The nanobody covers a largely hydrophobic patch on a DUF4288 domain-containing protein from Bacillales, where a strand near the C terminus lies beside helices and loops that add some polar and charged side chains.

Target sequence: MKFYYEFRENEYYALVVVSVEDNDLYTKSHVKAAELYLECVGGESVAGILEEAHPILITEELAFLRVAQDKSAHDICVGDLLKQFQASTDVVLLIDGSLL

Starting nanobody (VHH): QVQLQESGGGLVQPGGSLRLSCAASGFTFSNYFMSWVRQAPGEGREWVSSINPKGGFGFYAKSVKGRFTIARDNVKNTLYLLMDSLKSDDTAVYYCAKGLSMLPGNISSWGQGTQVTVSS

The two are predicted to dock like this:
Amino acid sequence: MKFYYEFRENEYYALVVVSVEDNDLYTKSHVKAAELYLECVGGESVAGILEEAHPILITEELAFLRVAQDKSAHDICVGDLLKQFQASTDVVLLIDGSLL
Amino acid sequence: QVQLQESGGGLVQPGGSLRLSCAASGFTFSNYFMSWVRQAPGEGREWVSSINPKGGFGFYAKSVKGRFTIARDNVKNTLYLLMDSLKSDDTAVYYCAKGLSMLPGNISSWGQGTQVTVSS
């Protein structure tokens, strides 16, 4: 089962997607999202990232809207962007522009 | 320290083929989107192709779709670009790039590049 998390209020913005077993609690999913944030974006620890701010669980539809509205996406055919988005899990979807 | 080293460039006639390679080290290669970006003389950098961390899905700029194939070997930490039906417009320095996200413009690190020249 896929879960989409926005890190809106941490030092750097990110949108991530993670998969957990269907019987796993959403508590495991936000920890997995913070682990991905730590690895790809930065921070001191998973606990520090989560204490700084809670990641916000959002719908798949809102996550795709965020991706489709990003400047980096406007040269990609919408069909290809959707297929890439649907094939993605356990990755960062968007990252703060200051890190680029 | 992230290191990306491209190879396999060269001079080729129009319609020819080349395979580019990129050796990666200094990060967990299998966790990241990887990209090829190119720069023609006097032009800005142009995104060519990206591939997801697991290697199951590559995506391409319109100008190369159907002619180029991106691939990765997560055991050897190597990224590939298979280029077929090469045209003079493909002449550029090709860079291997470590992506920060799914989107092709979100690049954190670059290699030194390998020259591809397509001329008769």

Numbering is sequential along each chain, not by an antibody scheme. All structures here are computer models, and the effects on binding are predicted from them rather than measured.

At the start, the binder's CDR3 lies along target strand residues V92 to I95, with binder M102 also reaching target V67, Q84 and F85. CDR2 sits over target Q84, and CDR1 reaches target E39 and C40. Each mutant is made from, and compared with, the best design so far. Mutations are always in the binder.

F57H, M102W and N106T together are predicted to be damaging. Originally, F57 rests on target K83, Q84 and A87, M102 shares a backbone hydrogen bond with target V92, and N106 touches target I95 and L100. The mutant has no reliable modelled pose. Tryptophan may be too bulky for the methionine's site, but the mutations cannot be separated.

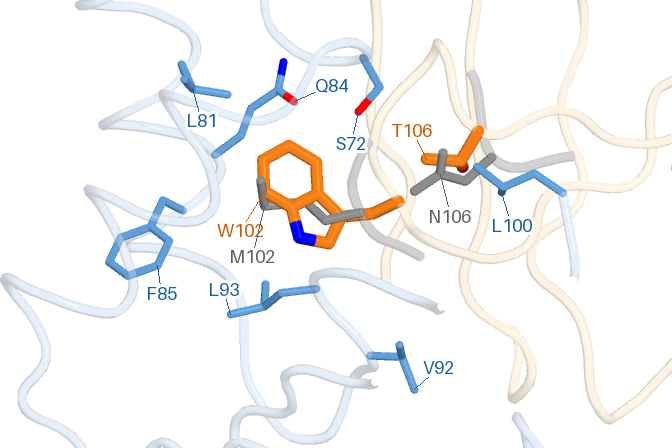
M102W and N106T near target L81, Q84, F85, V92 and L100, with old side chains gray, new ones orange and target residues blue. Here and below, any dashes link polar atoms that lie close in one sampled model; a bond that most other predictions lack is treated as absent in the text.

The combination T28N, L103K and P104T is also predicted to be damaging. T28 only grazes target E39, whereas L103 sits among target D70, S72, A73 and L94, and P104 meets target I76. The mutant cannot be placed with confidence. Partly burying a lysine could be costly, even beside an aspartate.

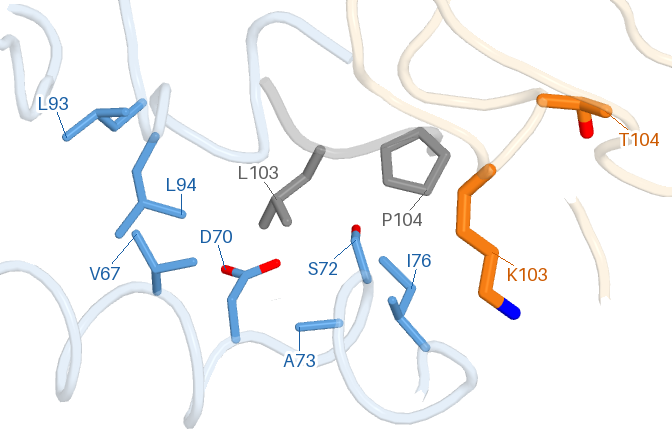
L103K and P104T, overlaid on the earlier pose, near target D70, S72, A73, I76 and L94.

In CDR2, N52R with F59V is predicted to be damaging. N52 lies just within reach of target Q84 and A87, and F59 leans on that same glutamine. Arginine might crowd the spot and valine might fall short, though the new pose is too uncertain to tell.

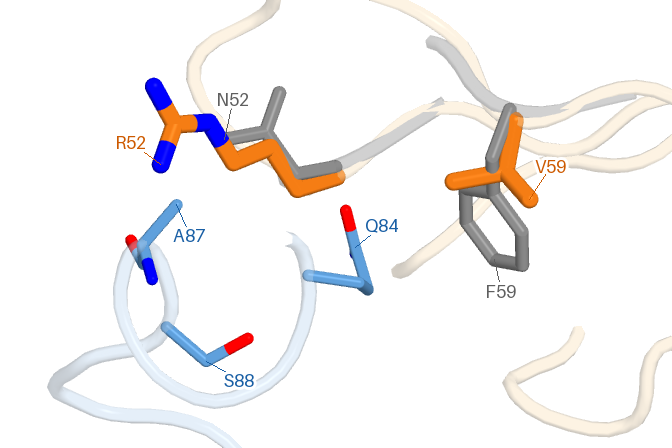
N52R and F59V, overlaid on the earlier pose, with target Q84, A87 and S88.

Pairing F57L with N106H is predicted to be strongly advantageous. L57 gives up target A87 but keeps K83 and Q84, and its backbone hydrogen-bonds to the glutamine. H106 keeps target I95 and L100, adds L94 and hydrogen-bonds to D70, so its polar ring seems to suit this mixed surface. Binder W47 also reaches target I76, and binder S101 bonds to the backbone of target L93. Both mutations carry forward and share the credit.

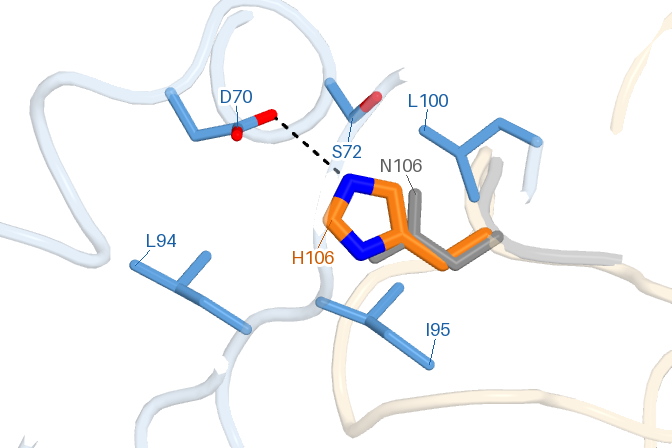
N106H among target D70, S72, L94, I95 and L100.

For F59Y plus S101M, the predicted effect is strongly damaging, and no dependable pose emerges. F59 had been lying against target I76 and Q84, and S101 along target V92 to L94. Methionine is larger than serine and lacks the hydroxyl that bonds to the strand's backbone, a plausible cause, although the tyrosine may contribute.

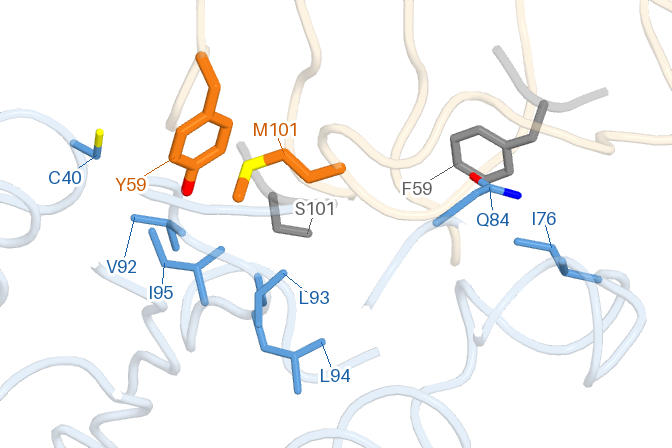
S101M and F59Y with target I76, Q84 and V92 to I95.

L103M alone is predicted to be advantageous. Methionine retains target S72, A73 and L94, trades D70 for the hydrophobic V67 and L81, and forms a backbone-to-backbone hydrogen bond with target L93. Its longer, unbranched chain probably reaches further between strand and helices. Binder F33, K62 and S101 pick up target Q84, C77 and I95 respectively, while binder Y32 leaves target C40. M103 is kept.

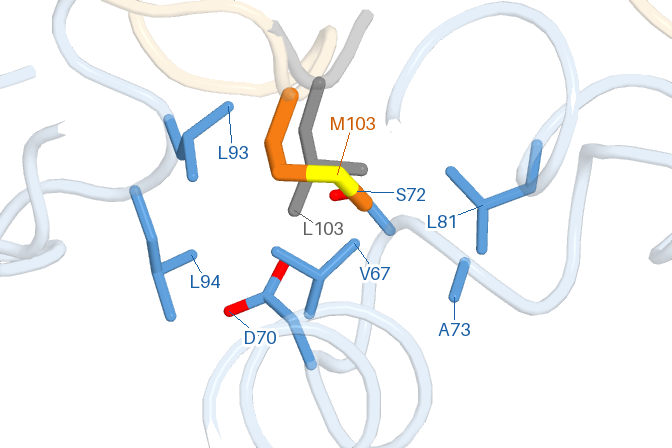
L103M amid target V67, D70, A73, L81, L93 and L94.

On its own, H106L is predicted to be strongly damaging. In the best design so far, this histidine touches target I95 and L100 and hydrogen-bonds to the I95 backbone. With leucine, the binder has no convincing placement, which suggests that hydrophobic bulk cannot replace the ring's shape and hydrogen bonding.

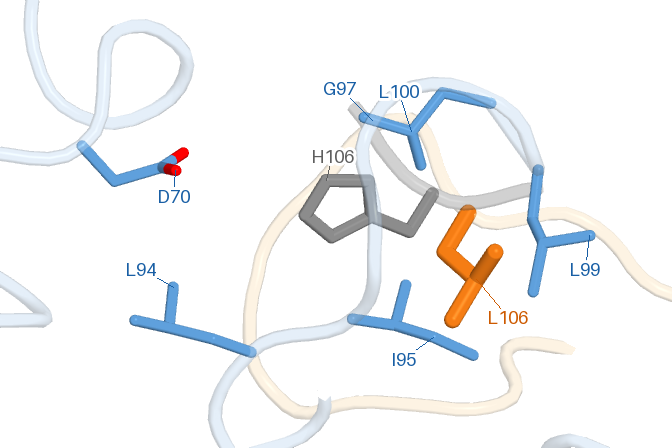
H106L beside target D70, L94, I95 and L100.

A mutant carrying Y32N, P53Y and F59M comes out as strongly damaging in the prediction. Y53 keeps target V91 and adds a hydrogen bond to the T89 backbone, and M59 adds target L81. However, position 32 loses its hydrogen bond to target E39, and binder F33 leaves target Q84 as binder N52 moves onto it. The CDR1 losses may outweigh the gains.

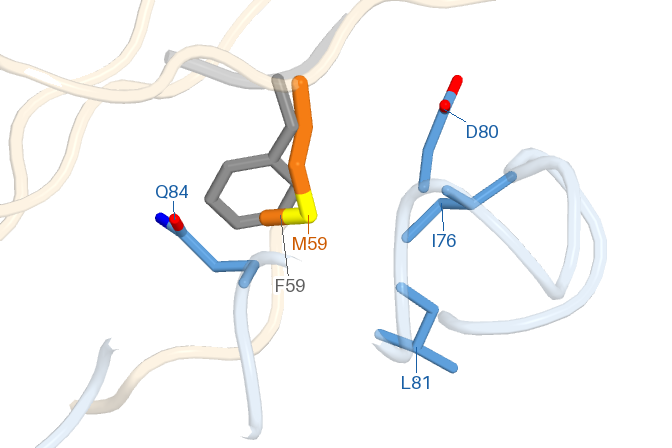
F59M with target I76, D80, L81 and Q84.

F33Y, M103F and H106M are jointly predicted to be severely damaging. F33 had spanned target Q84 and V91, M103 had reached target V67 and L81, and H106 had bonded to target I95. The new arrangement is uncertain. Losing histidine echoes H106L, but a rigid ring at 103 or a hydroxyl at 33 could also fit poorly.

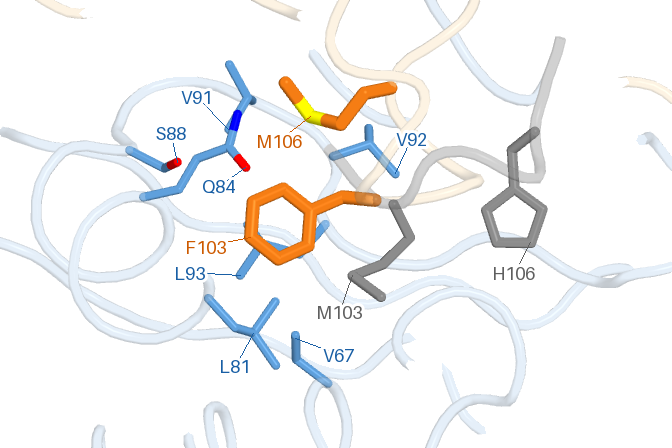
M103F and H106M with target V67, L81, Q84 and V91 to L93.

Combining M103L with S108A is predicted to be damaging. The restored leucine still touches target V67 but loses L81 and the backbone bond to L93, and binder K62, S101 and P104 each give up some packing. Neither residue at 108 holds a target contact, so the reversion is the likelier cause, consistent with L103M alone.

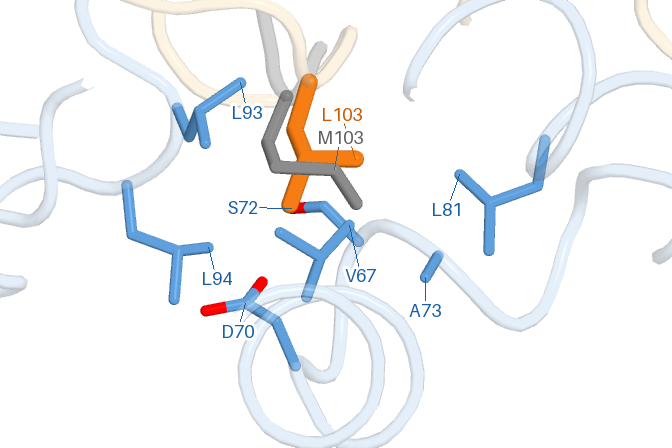
M103L amid target V67, D70, A73, L81, L93 and L94.

With N31H, F33E and G105S, the change is predicted to be strongly damaging. N31 only brushes target E39, as G105 does target S72 and L100, while F33 rests on target Q84 and V91. No trustworthy pose results. A charge beside that valine is a reasonable suspect, as is restricting CDR3 by replacing its glycine.

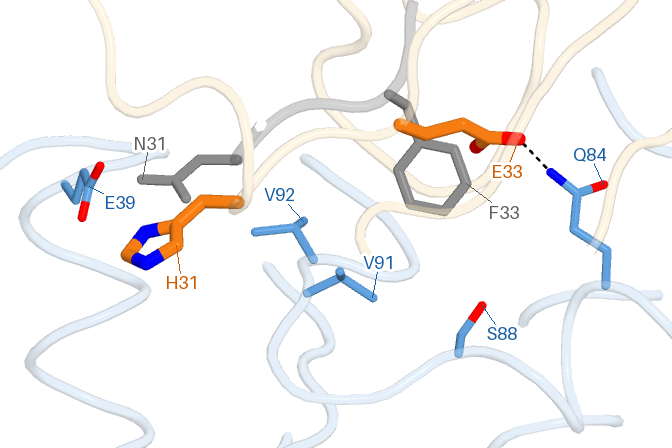
F33E and N31H near target E39, Q84, S88 and V91.

F33S with L100M is likewise predicted to be strongly damaging, leaving the binding mode unresolved. Serine cannot cover target Q84 and V91 as a phenyl ring does. Binder L100 had been touching target I95, though, so either replacement could be responsible.

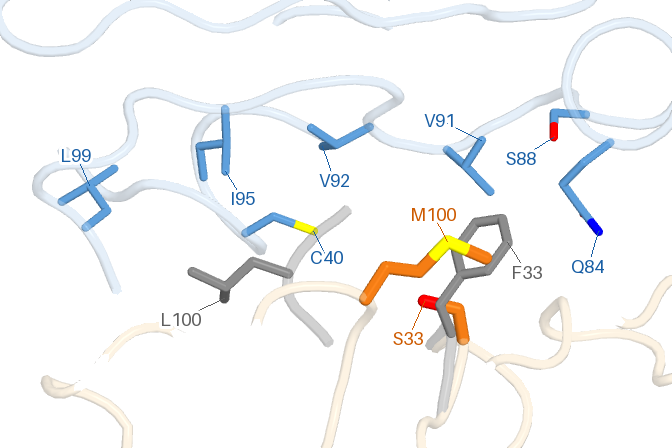
L100M and F33S, overlaid on the earlier pose, with target Q84, V91, I95 and L99.

G55S, G99L and S108D together are predicted to be advantageous. None of the old residues holds a target contact, and of the new ones only S55 even grazes the target, at A87. Binder N52 gains hydrogen bonds to target Q84 and S88, and binder Y32 exchanges its bond to target E39 for packing against C40. The benefit may come indirectly through loop shape, but the contacts do not identify the mutation responsible. All three carry forward.

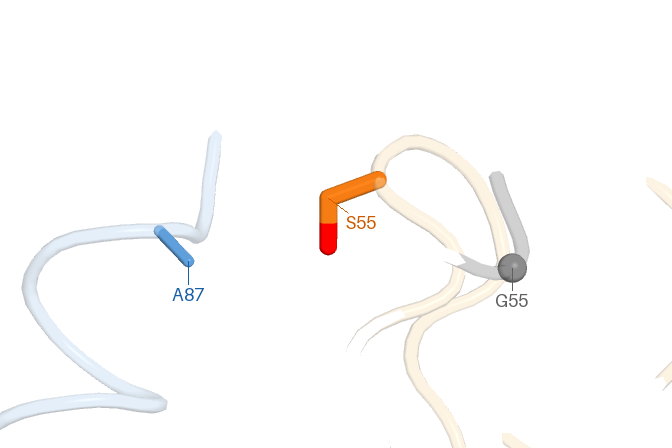
G55S beside target A87, with the old binder overlaid on the new pose.

Introducing L100K, P104S and H106D in CDR3 is predicted to be strongly damaging. K100 keeps target I95 but loses target L99, and S104 lets go of target S72 and I76. H106 had been hydrogen-bonded to target D70 and nestled against target L94, I95 and L100, whereas D106 merely skims I95, perhaps repelled by D70. Binder S101 also loses its bond to the strand, although binder K62 gains bonds to target H74 and D75.

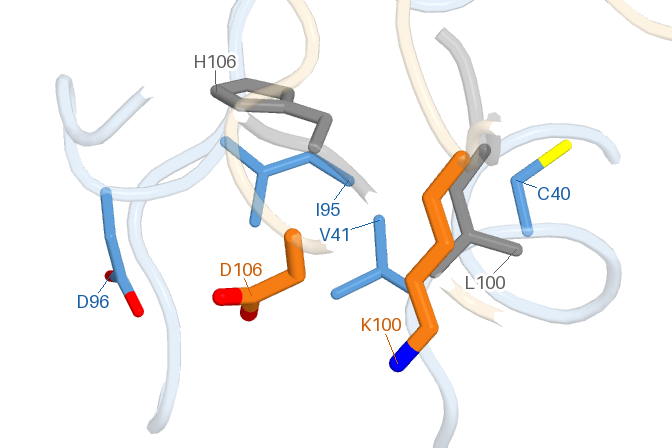
H106D and L100K near target C40, V41, I95 and D96, with the old binder overlaid on the new pose.

The prediction for Y32R with M103V is strongly damaging. R32 still touches target C40, but V103 loses target A73 and L81 despite making a backbone bond to L93, which M103 by now lacks. Binder F33, P53 and L100 also shed contacts. Side-chain reach may matter more than that bond, though the arginine's share is unknown.

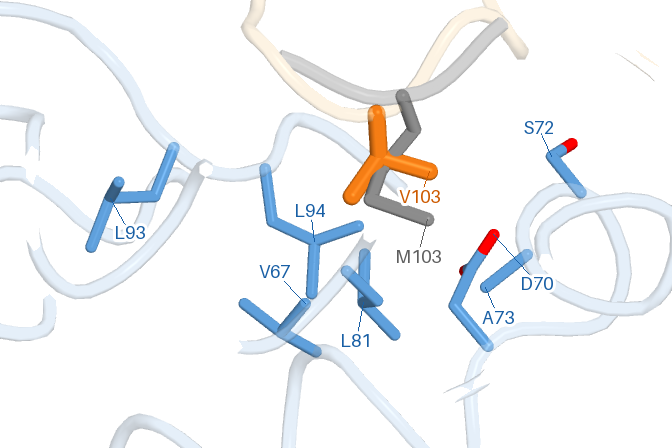
M103V amid target V67, D70, A73, L81, L93 and L94.

Changing CDR2 with P53L, S55N and L57F is predicted to be severely damaging. F57 makes the same contacts as leucine, and N55 adds a hydrogen bond to the backbone of target A87. However, position 53 comes off target V91, binder N52 loses its bonds to target Q84 and S88, and binder H106 no longer rests against target D70. Proline may have helped hold the loop in shape.

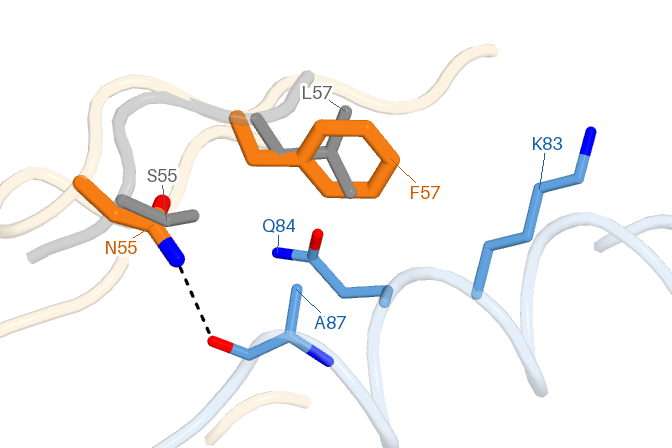
L57F and S55N beside target K83, Q84 and A87.

L57V is predicted to be tolerated, leaving the result about the same. The shorter side chain stops packing against target K83 and Q84, and binder P104 slips off target S72, but the backbone hydrogen bond to target Q84 survives. That packing therefore seems dispensable. Leucine stays in the design.

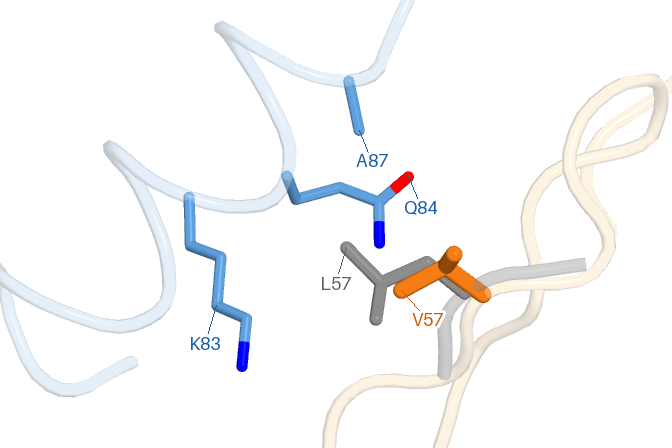
L57V beside target K83, Q84 and A87.

By itself, Y32G is predicted to be damaging. Removing the ring ends the contact with target C40, while binder F33 loses target Q84 and binder S101 stops packing against target L93. Tyrosine probably contributes both directly and by steadying its neighbours, which flexible glycine would do poorly.

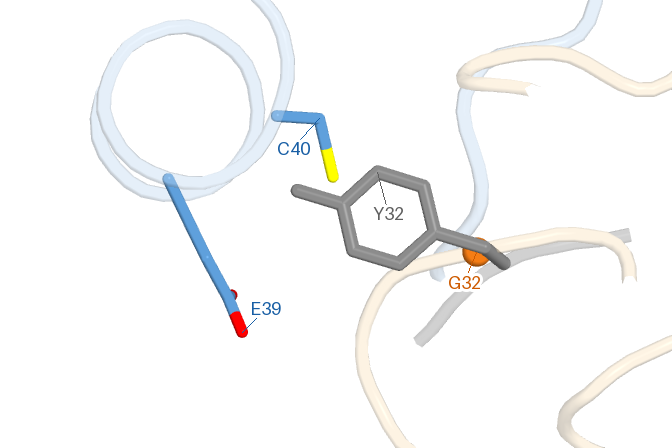
Y32G near target E39 and C40.

The best design overall carries G55S, F57L, G99L, L103M, N106H and S108D. Together these are predicted to be strongly advantageous over the start, and the interface is modelled with confidence.

Final sequence: QVQLQESGGGLVQPGGSLRLSCAASGFTFSNYFMSWVRQAPGEGREWVSSINPKSGLGFYAKSVKGRFTIARDNVKNTLYLLMDSLKSDDTAVYYCAKLLSMMPGHIDSWGQGTQVTVSS

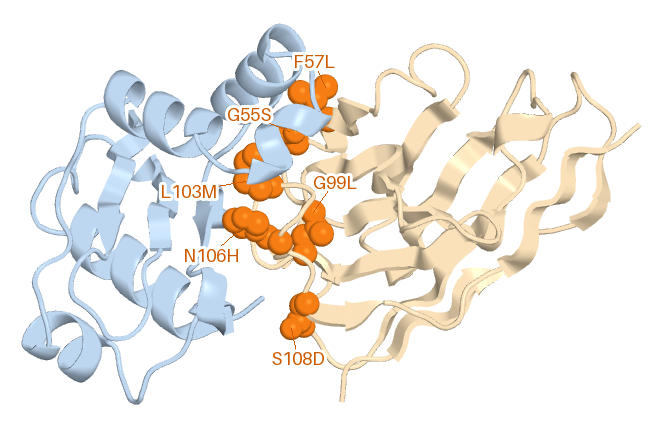
The whole final complex, with the target pale blue, the binder pale orange and side chains that differ from the start as orange spheres.

Against this target, the predictions favor a CDR3 that follows the strand and fills the hydrophobic space beside it. The clearest evidence, from single mutations, supports a long, flexible methionine at binder 103, reaching target V67 and L81, and a histidine at 106 that can both pack and hydrogen-bond near target D70 and I95. Binder L100, the small hydroxyl-bearing S101, M102 and P104 complete this surface, although they were changed only in combinations.

Outside CDR3, the models favor aromatic rings at binder 32 and 33, against target C40 and against target Q84 and V91 respectively. They also favor a CDR2 that keeps P53 on target V91, F59 on target I76 and Q84, and N52 bonded to target Q84 and S88. Leucine or valine serves at 57, where both preserve the backbone bond. The changes to avoid are a purely hydrophobic residue at 106, a return to leucine at 103 and removal of the side chain at 32. Less certainly, the predictions also disfavor added bulk at 101 or 102 and charges at 33, 103 or 106.